The target was the Holliday junction resolvase RusA-like endonuclease from Lactococcus.

Target sequence: MKITLYPFKMPTTQQQKGVTKRNGKMIFYNRRGTSNPELKGLLKKHAPKAPIAKGVPIILNIVFTFKHQKKSLWGRYKPTRPDLDNLLKNLQDYMTKLGYYADDSQIVVLCASKFYGPKHSIEIEIEEVSNGSNRSHTG

Starting binder sequence: DDEAEAARRMAAYRRMSKALREIQKKFLEGDFDPKKDLRELERLLEEARKEEDPGRYFISQIKEFKANAEEVVRASQ

Backbone model:
Amino acid sequence: MKITLYPFKMPTTQQQKGVTKRNGKMIFYNRRGTSNPELKGLLKKHAPKAPIAKGVPIILNIVFTFKHQKKSLWGRYKPTRPDLDNLLKNLQDYMTKLGYYADDSQIVVLCASKFYGPKHSIEIEIEEVSNGSNRSHTG
Amino acid sequence: DDEAEAARRMAAYRRMSKALREIQKKFLEGDFDPKKDLRELERLLEEARKEEDPGRYFISQIKEFKANAEEVVRASQ
Repeated sequence: MKITLYPFKMPTTQQQKGVTKRNGKMIFYNRRGTSNPELKGLLKKHAPKAPIAKGVPIILNIVFTFKHQKKSLWGRYKPTRPDLDNLLKNLQDYMTKLGYYADDSQIVVLCASKFYGPKHSIEIEIEEVSNGSNRSHTG
Repeated sequence: DDEAEAARRMAAYRRMSKALREIQKKFLEGDFDPKKDLRELERLLEEARKEEDPGRYFISQIKEFKANAEEVVRASQ
């Protein structure tokens, strides 16, 4: 399956501030990007009826495109923050929770890239690997 | 102009990315044909060498996969 998302803001791992009490004192701490309702909503809209079954190997390809005003940068790699691994962790967590696949350990090939372009986008491509012993449905 | 160049660069990237993933999928599915698919990887490598950013950066990915595939093929002989 292949989908393209057009968020208003690119998902980041920007730490969110939290507050808790410990021994009667207010403790301020940083929460790592645990909530992104726009991304969750966009992914929920495209979620398949059933996850790719547990144990089925997956090829996952993701292209992050960040909006930039400078047109000469369009179609070029973005070698700046946010970090690609942080973007992927956030995206994969939502995809697992929303039922694209049963477990992110199923991903045997992961391709990811980060570019500049005229608007923010996230292109996601998922392919099942057929090995003859597993039943899978393409959807 | 800049927009046309950006579109060409991204089209080349997407074409090469998809071509590499299709060969990887064949390898994982047991459909890899060493004679045909190693030759295709060489052709894809030559295309990547003619590109600039982003397509040019596929060179390392193609080389890495090709080397791994060759090792597996040798081990099965």

All structures and outcomes described here were computed rather than measured, and may not reflect real binding.

The first trial changed binder Arg14 to Ala and Lys25 to Thr, both in the first helix. Arg14 had formed a salt bridge with target Glu123, and Lys25 had rested against target Ile59 and Glu127. The variant was predicted to perform far worse than the starting design. It could not be placed reliably on the target, perhaps because the shorter side chains gave up both charge pairing and packing.

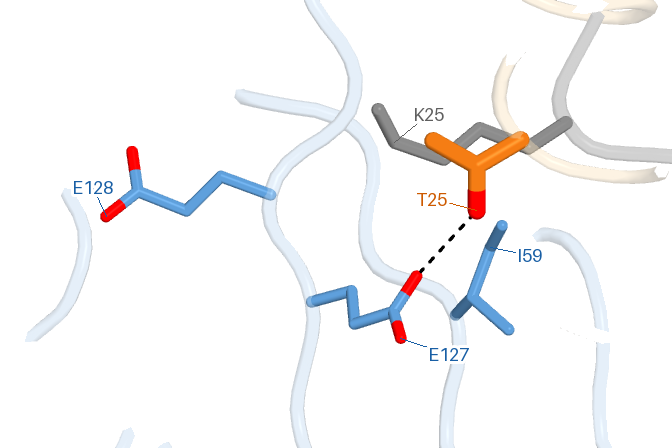
Binder Lys25 to Thr near target Ile59, Glu127 and Glu128, with the old side chain gray, the new one orange and target residues blue. Throughout, dashed lines are the polar contacts of just the one model drawn; a bond that most other predictions lack is treated as absent in the text.

The second trial changed Arg9 to Leu, Met10 to Trp and Lys18 to Asn in the starting binder. Arg9 had hydrogen-bonded to the backbone of target Trp74, Met10 had lain against target Gly75 and Phe115, and Lys18 had paired with target Glu125. With these substitutions in place, predicted binding fell. No dependable complex emerged, and either lost polar contacts or crowding by tryptophan could have contributed.

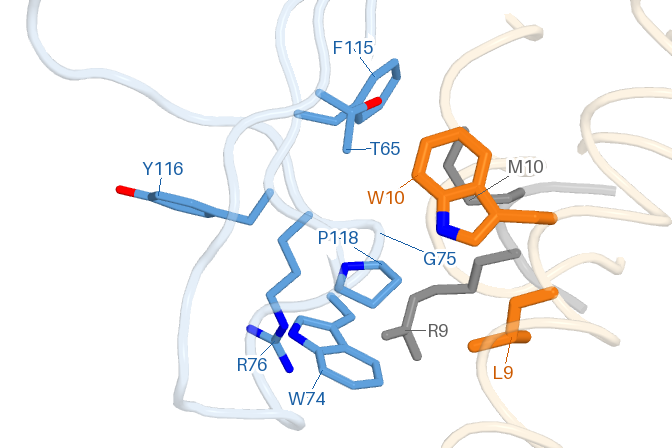
Binder Met10 to Trp and Arg9 to Leu near target Trp74, Gly75, Arg76 and Phe115.

The binder was next altered by Arg9 to Gln and Arg21 to Lys. Arg9 had met target Trp74 and Arg76, while Arg21 had hydrogen-bonded to target Asn61 and formed a salt bridge with target Glu125. The modelled grip was greatly loosened, and the binding geometry became uncertain. Lysine kept the charge but may have been unable to link partners as arginine's branched tip did.

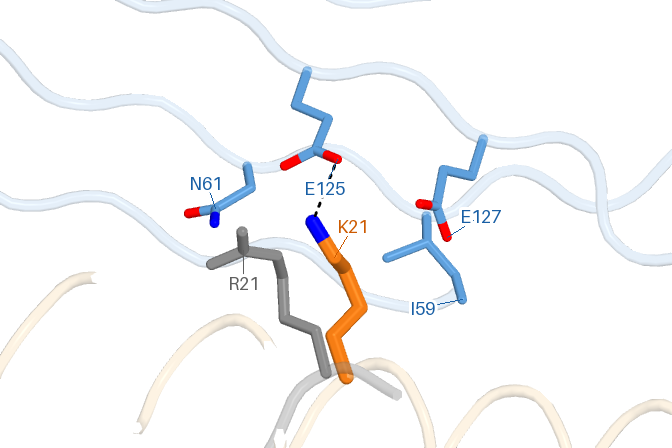
Binder Arg21 to Lys near target Ile59, Asn61, Glu125 and Glu127.

The fourth trial combined binder Glu29 to Asp, at the end of the first helix, with Glu52 to Leu, in a loop. Glu29 had hydrogen-bonded to the backbone of target Ser130, and Glu52 had paired with target Arg76. The expected effect on affinity was detrimental. The bound arrangement was unresolved, but aspartate may have fallen short of the backbone, and leucine could form no salt bridge.

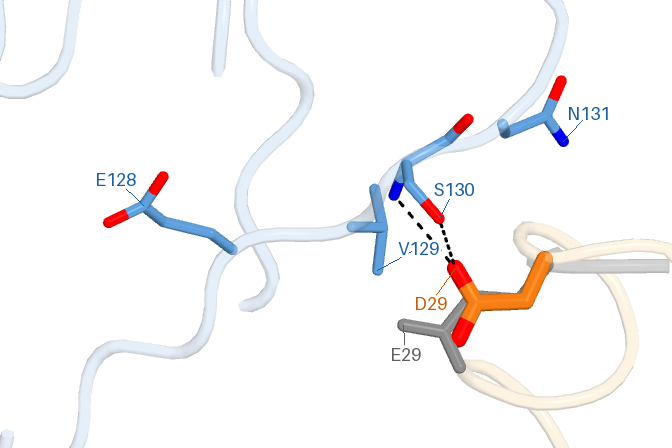
Binder Glu29 to Asp near target Val129 and Ser130.

The fifth trial changed binder Asp2 to Glu, Ala6 to Gly and Arg56 to Glu. Asp2 had touched target Lys71 and Ala6 target Trp74, whereas Arg56, in the third helix, had no regular partner. Following these substitutions, predicted binding was enhanced, and the variant became the best design so far.

Glu2 retained target Lys71 and also reached target Ser72, hydrogen-bonding to its backbone. Gly6 only grazed the surface, and binder Arg9 settled against target Gly75, although binder Glu52 lost its salt bridge to target Arg76. Glutamate's extra length plausibly helped, but its share could not be separated.

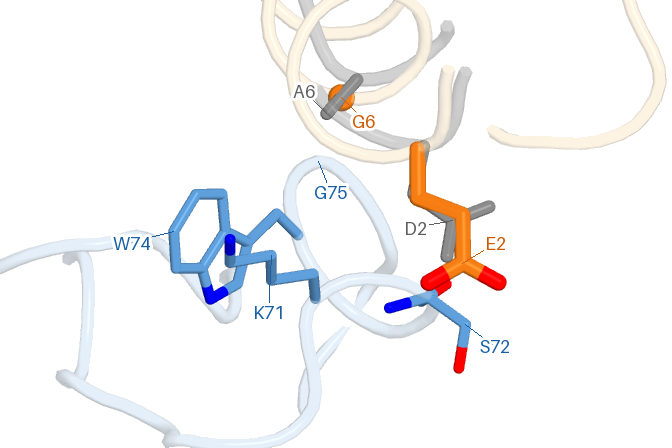
Binder Asp2 to Glu and Ala6 to Gly near target Lys71, Ser72, Trp74 and Gly75.

On that background, the sixth trial changed binder Glu22 to Gln and Tyr57 to Gln. Glu22, in the first helix, had sat near the similarly charged target Glu127, and Tyr57, in the third, had leaned on target Tyr77. The variant was predicted to outperform the best design so far, and both substitutions were kept. Gln22 hydrogen-bonded to target Glu127, while Gln57 made no lasting contact and binder Pro54 lost its packing. Turning a repulsion into a hydrogen bond probably outweighed those losses.

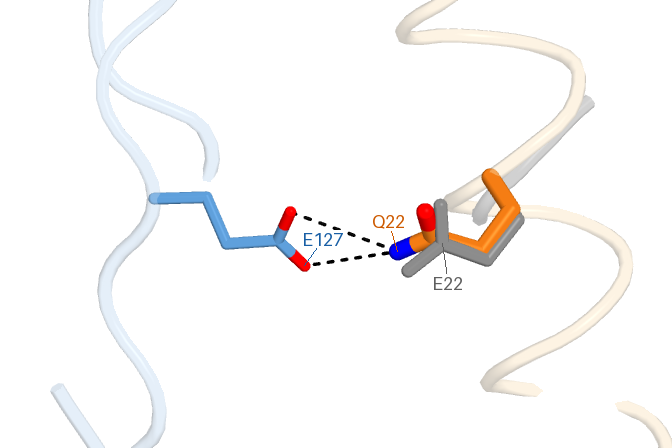
Binder Glu22 to Gln beside target Glu127.

The seventh trial introduced binder Tyr13 to Lys, Gln24 to Arg and Gly30 to Ala. Tyr13 had hydrogen-bonded to target Ser113 and packed against target Phe115, Gln24 had brushed target Val109, and Gly30 had no steady partner. With these in place, computed binding fell. Lys13 bonded to the backbone of target Gly75 and touched target Tyr77 and Phe115, while Arg24 met target Val109. These contacts may have been poor compensation for tyrosine's ring and hydroxyl on the target's strands.

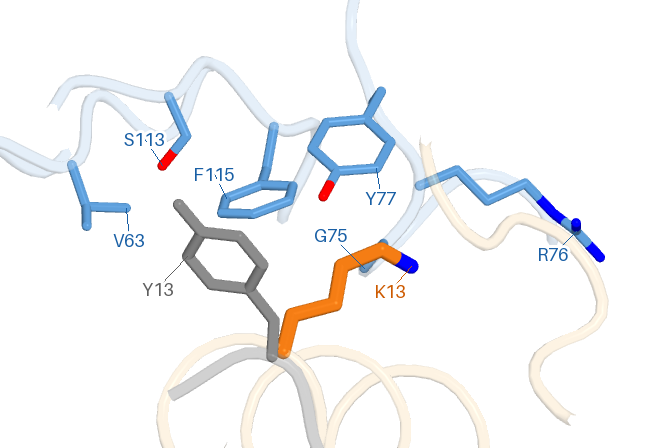
Binder Tyr13 to Lys near target Gly75, Tyr77, Ser113 and Phe115.

The binder was then altered by Glu29 to Met and Asp53 to Met. These acids had hydrogen-bonded to the backbones of target Ser130 and Tyr77, respectively. The predicted grip was loosened considerably. Met29 lay against target Val129, and Met53 against target Arg76, Tyr77 and Phe115, but neither hydrogen bond survived. Exposed backbone in these target loops seemed to need polar partners more than nonpolar cover.

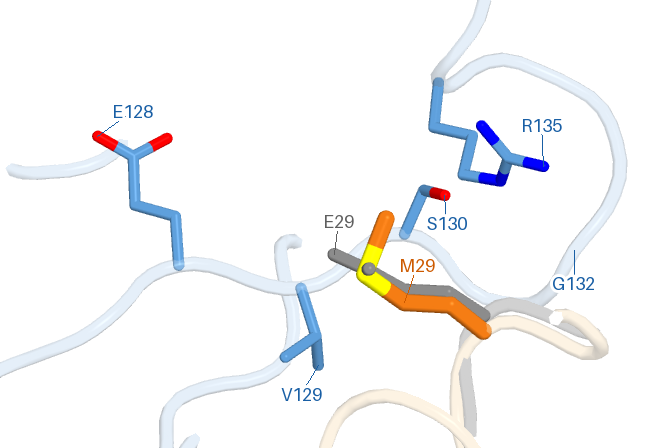
Binder Glu29 to Met near target Glu128, Val129 and Ser130.

The ninth trial combined binder Arg9 to Leu, Leu28 to Ile and Asp53 to Met. Arg9 and Asp53 had bonded to the target backbone at Trp74 and Tyr77, and Leu28 had contacted target Ile59 and Val129. The expected effect on affinity was strongly detrimental. Leu9 and Met53 offered packing without hydrogen bonds, and Ile28 kept only target Val129. Besides the polar losses, isoleucine's earlier branching may have fitted this hydrophobic patch less well.

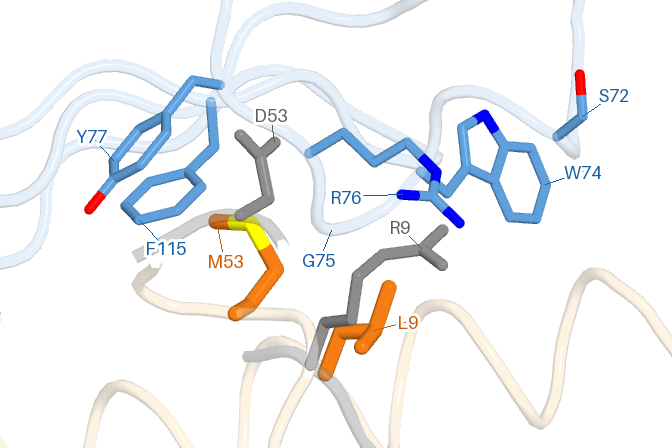
Binder Arg9 to Leu and Asp53 to Met near target Trp74, Arg76, Tyr77 and Phe115.

The tenth trial changed binder Arg9 to Gln and, in the loop, Gly55 to Met. Arg9 had engaged target Trp74, Gly75 and Arg76, while Gly55 had scarcely reached target Tyr77. Following these substitutions, modelled binding was reduced. Met55 packed against target Tyr77, but Gln9 made only glancing contact, and binder Glu2 lost its hydrogen bond to target Ser72. Arginine's reach apparently mattered more than any repulsion from target Arg76.

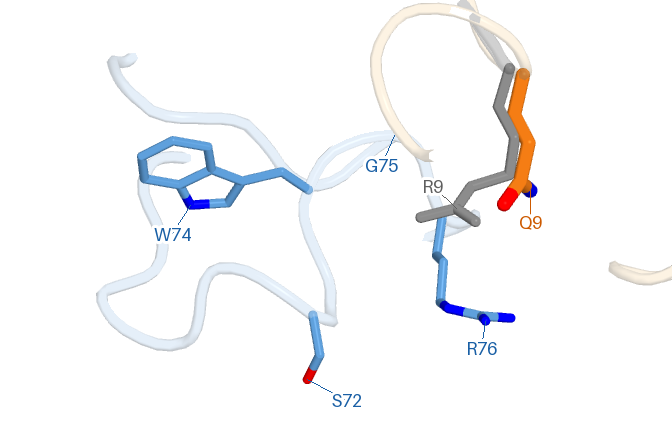
Binder Arg9 to Gln near target Ser72, Trp74, Gly75 and Arg76.

The eleventh trial changed binder Glu3 to Ile and Ala48 to Ile. Glu3 had rested on target Trp74, and Ala48, in the second helix, had no consistent target contact. The variant performed better in prediction than the best design so far and replaced it. Ile3 contacted target Lys71 as well as Trp74, Ile48 remained unengaged, and binder Glu2 gave up its hydrogen bond. A nonpolar side chain probably suited the tryptophan ring and lysine's hydrocarbon stem, though Ile48 may have contributed indirectly.

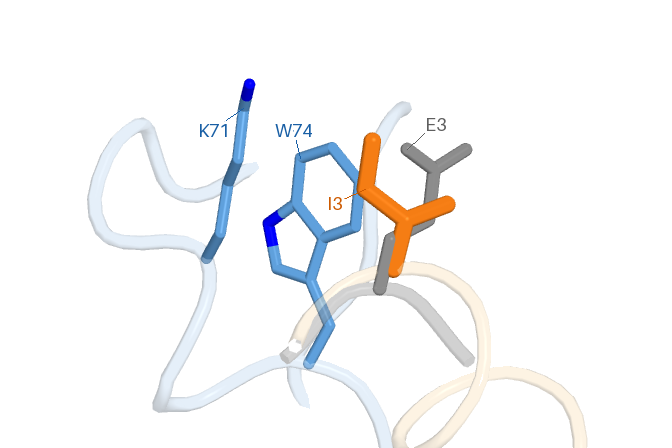
Binder Glu3 to Ile beside target Lys71 and Trp74.

The twelfth trial introduced binder Gly6 to Leu and Glu29 to Trp. Gly6 had skimmed target Trp74 and Gly75, and Glu29 had bonded to the backbone of target Ser130. With both in place, predicted binding fell steeply. No trustworthy placement was found, possibly because bulk near both ends of the helix prevented it from seating.

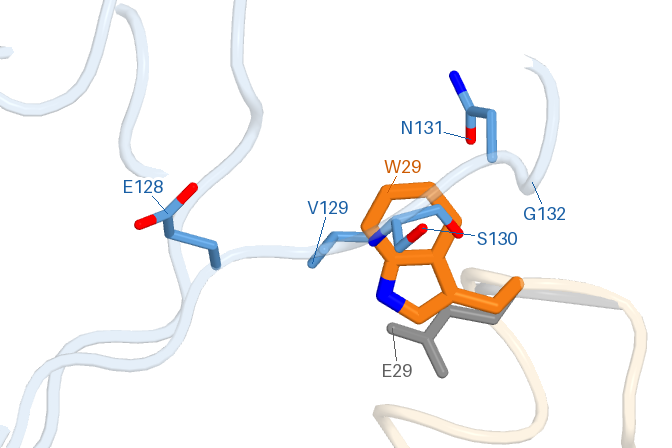
Binder Glu29 to Trp near target Val129 and Ser130, with the variant superimposed on the earlier design's pose.

The binder was next altered by Arg9 to Gln, Arg14 to Glu and Ser17 to Met. Arg9 had bonded to target Trp74, Arg14 had paired with target Glu123, and Ser17 had lightly touched target Asn61. The computed grip was greatly weakened, with no well-defined complex. The charge reversal at position 14 would have set one acid against another, a likely contributor.

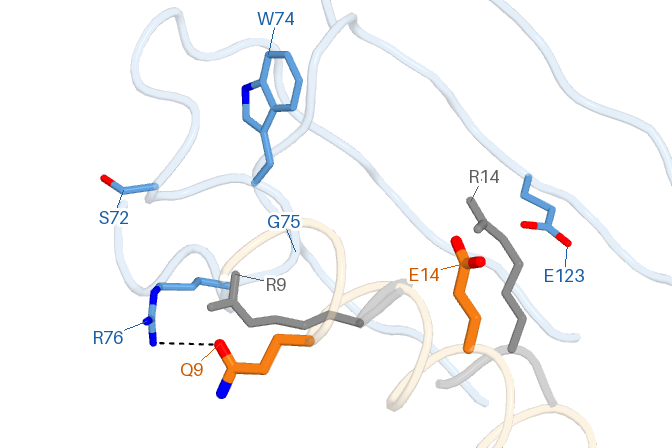
Binder Arg9 to Gln and Arg14 to Glu with target Trp74, Arg76 and Glu123.

The fourteenth trial changed binder Arg9 to His and Pro54 to Tyr. Arg9 had held the backbone of target Trp74, while Pro54, in the loop, had just reached target Tyr77. The predicted effect on affinity was unfavorable. His9 bonded instead to the backbone of target Gly75, the backbone of Tyr54 bonded to target Tyr77, and binder Glu2 lost contact with target Lys71. The shorter histidine may have held this target loop less effectively.

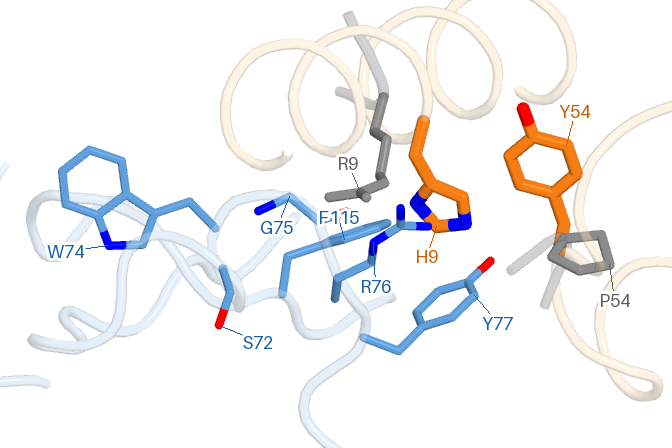
Binder Arg9 to His and Pro54 to Tyr near target Trp74, Gly75 and Tyr77.

The fifteenth trial changed binder Arg14 to Lys and Pro54 to Trp. Arg14 had formed its salt bridge with target Glu123, and Pro54 had grazed target Tyr77. Following these substitutions, predicted binding was sharply reduced. Lys14 preserved the bridge and Trp54 packed against target Tyr77 and Phe115, so the local contacts did not explain the result. Elsewhere, binder Arg21 lost target Cys111, and binder Glu52 lost a bridge it had regained with target Arg76, suggesting a disturbed fit.

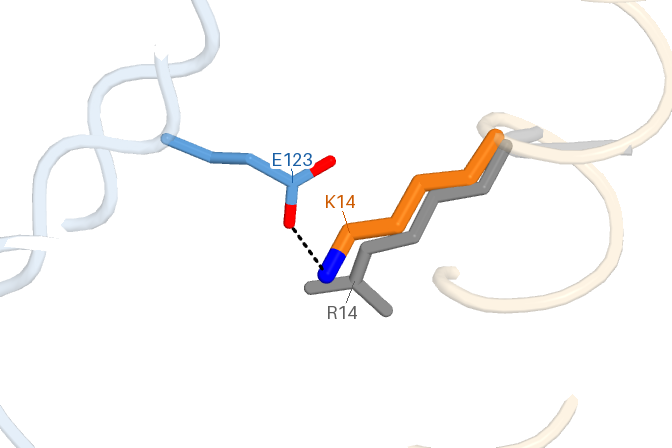
Binder Arg14 to Lys beside target Glu123.

The sixteenth trial changed binder Gln24 to Met and Glu52 to Asp. Gln24 had brushed target Val109 and Cys111, and Glu52 had paired with target Arg76. The variant was predicted to perform better than the best design so far and was carried forward. Met24 only skimmed target Val109, and Asp52 kept the salt bridge. Such similar contacts left the gain unexplained.

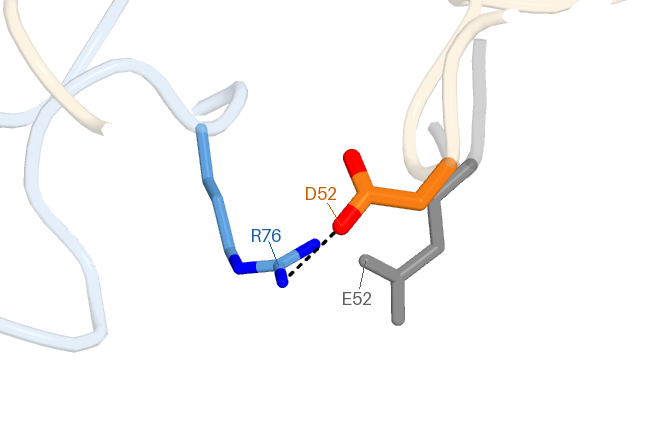
Binder Glu52 to Asp beside target Arg76.

The seventeenth trial changed binder Ile3 to Leu and Phe58 to Tyr. Ile3 had packed against target Lys71 and Trp74, and Phe58, in the third helix, had marginal contact with target Tyr77. With these in place, modelled binding fell. Leu3 retained only target Trp74, while Tyr58 remained peripheral. Isoleucine's shape may have spanned this site better, although the substitutions were not tested separately.

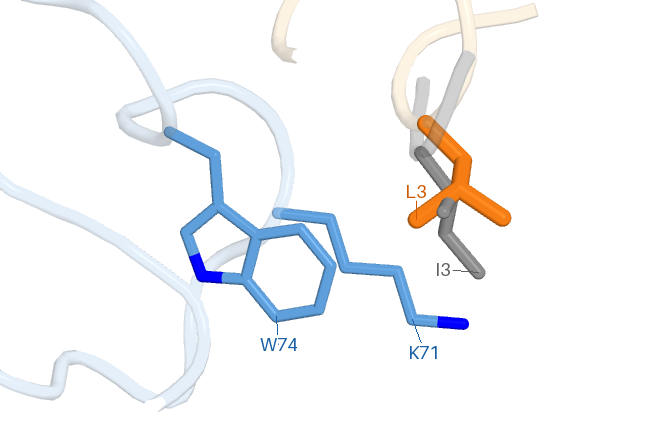
Binder Ile3 to Leu beside target Lys71 and Trp74.

The best design overall came from the sixteenth trial and was predicted to bind far better than the start, with a confidently modelled interface. It carried Asp2 to Glu, Glu3 to Ile, Ala6 to Gly, Glu22 to Gln, Gln24 to Met, Ala48 to Ile, Glu52 to Asp, Arg56 to Glu and Tyr57 to Gln.

Final binder sequence: DEIAEGARRMAAYRRMSKALRQIMKKFLEGDFDPKKDLRELERLLEEIRKEDDPGEQFISQIKEFKANAEEVVRASQ

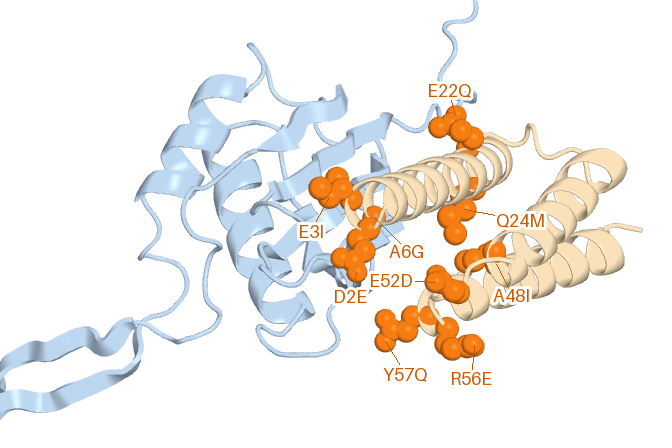
The final complex, with the target pale blue, the binder pale orange and side chains that differ from the start as orange spheres.

The predictions favored an interface carried mainly by the binder's first helix, although grouped substitutions made each preference an inference. Facing the target's strands, they favored Arg14, Lys18 and Arg21 opposite target Glu123 and Glu125, a neutral Gln22 beside target Glu127, and Met10 and Tyr13 against target Phe115. Toward the helix ends, they favored Glu2 and a hydrophobic Ile3 by the target's Lys71 to Trp74 segment, a small residue at binder position 6, and Leu28 on target Ile59 and Val129. Binder Arg9, Glu29 and Asp53 supplied hydrogen bonds to target backbone, and Asp52 complemented target Arg76.

The predictions disfavored variants that replaced binder Arg9, Arg14 or Arg21, even conservatively, or placed bulky side chains at binder positions 6, 29 or 54. They also consistently disfavored trading hydrogen bonds to the target's backbone for nonpolar packing.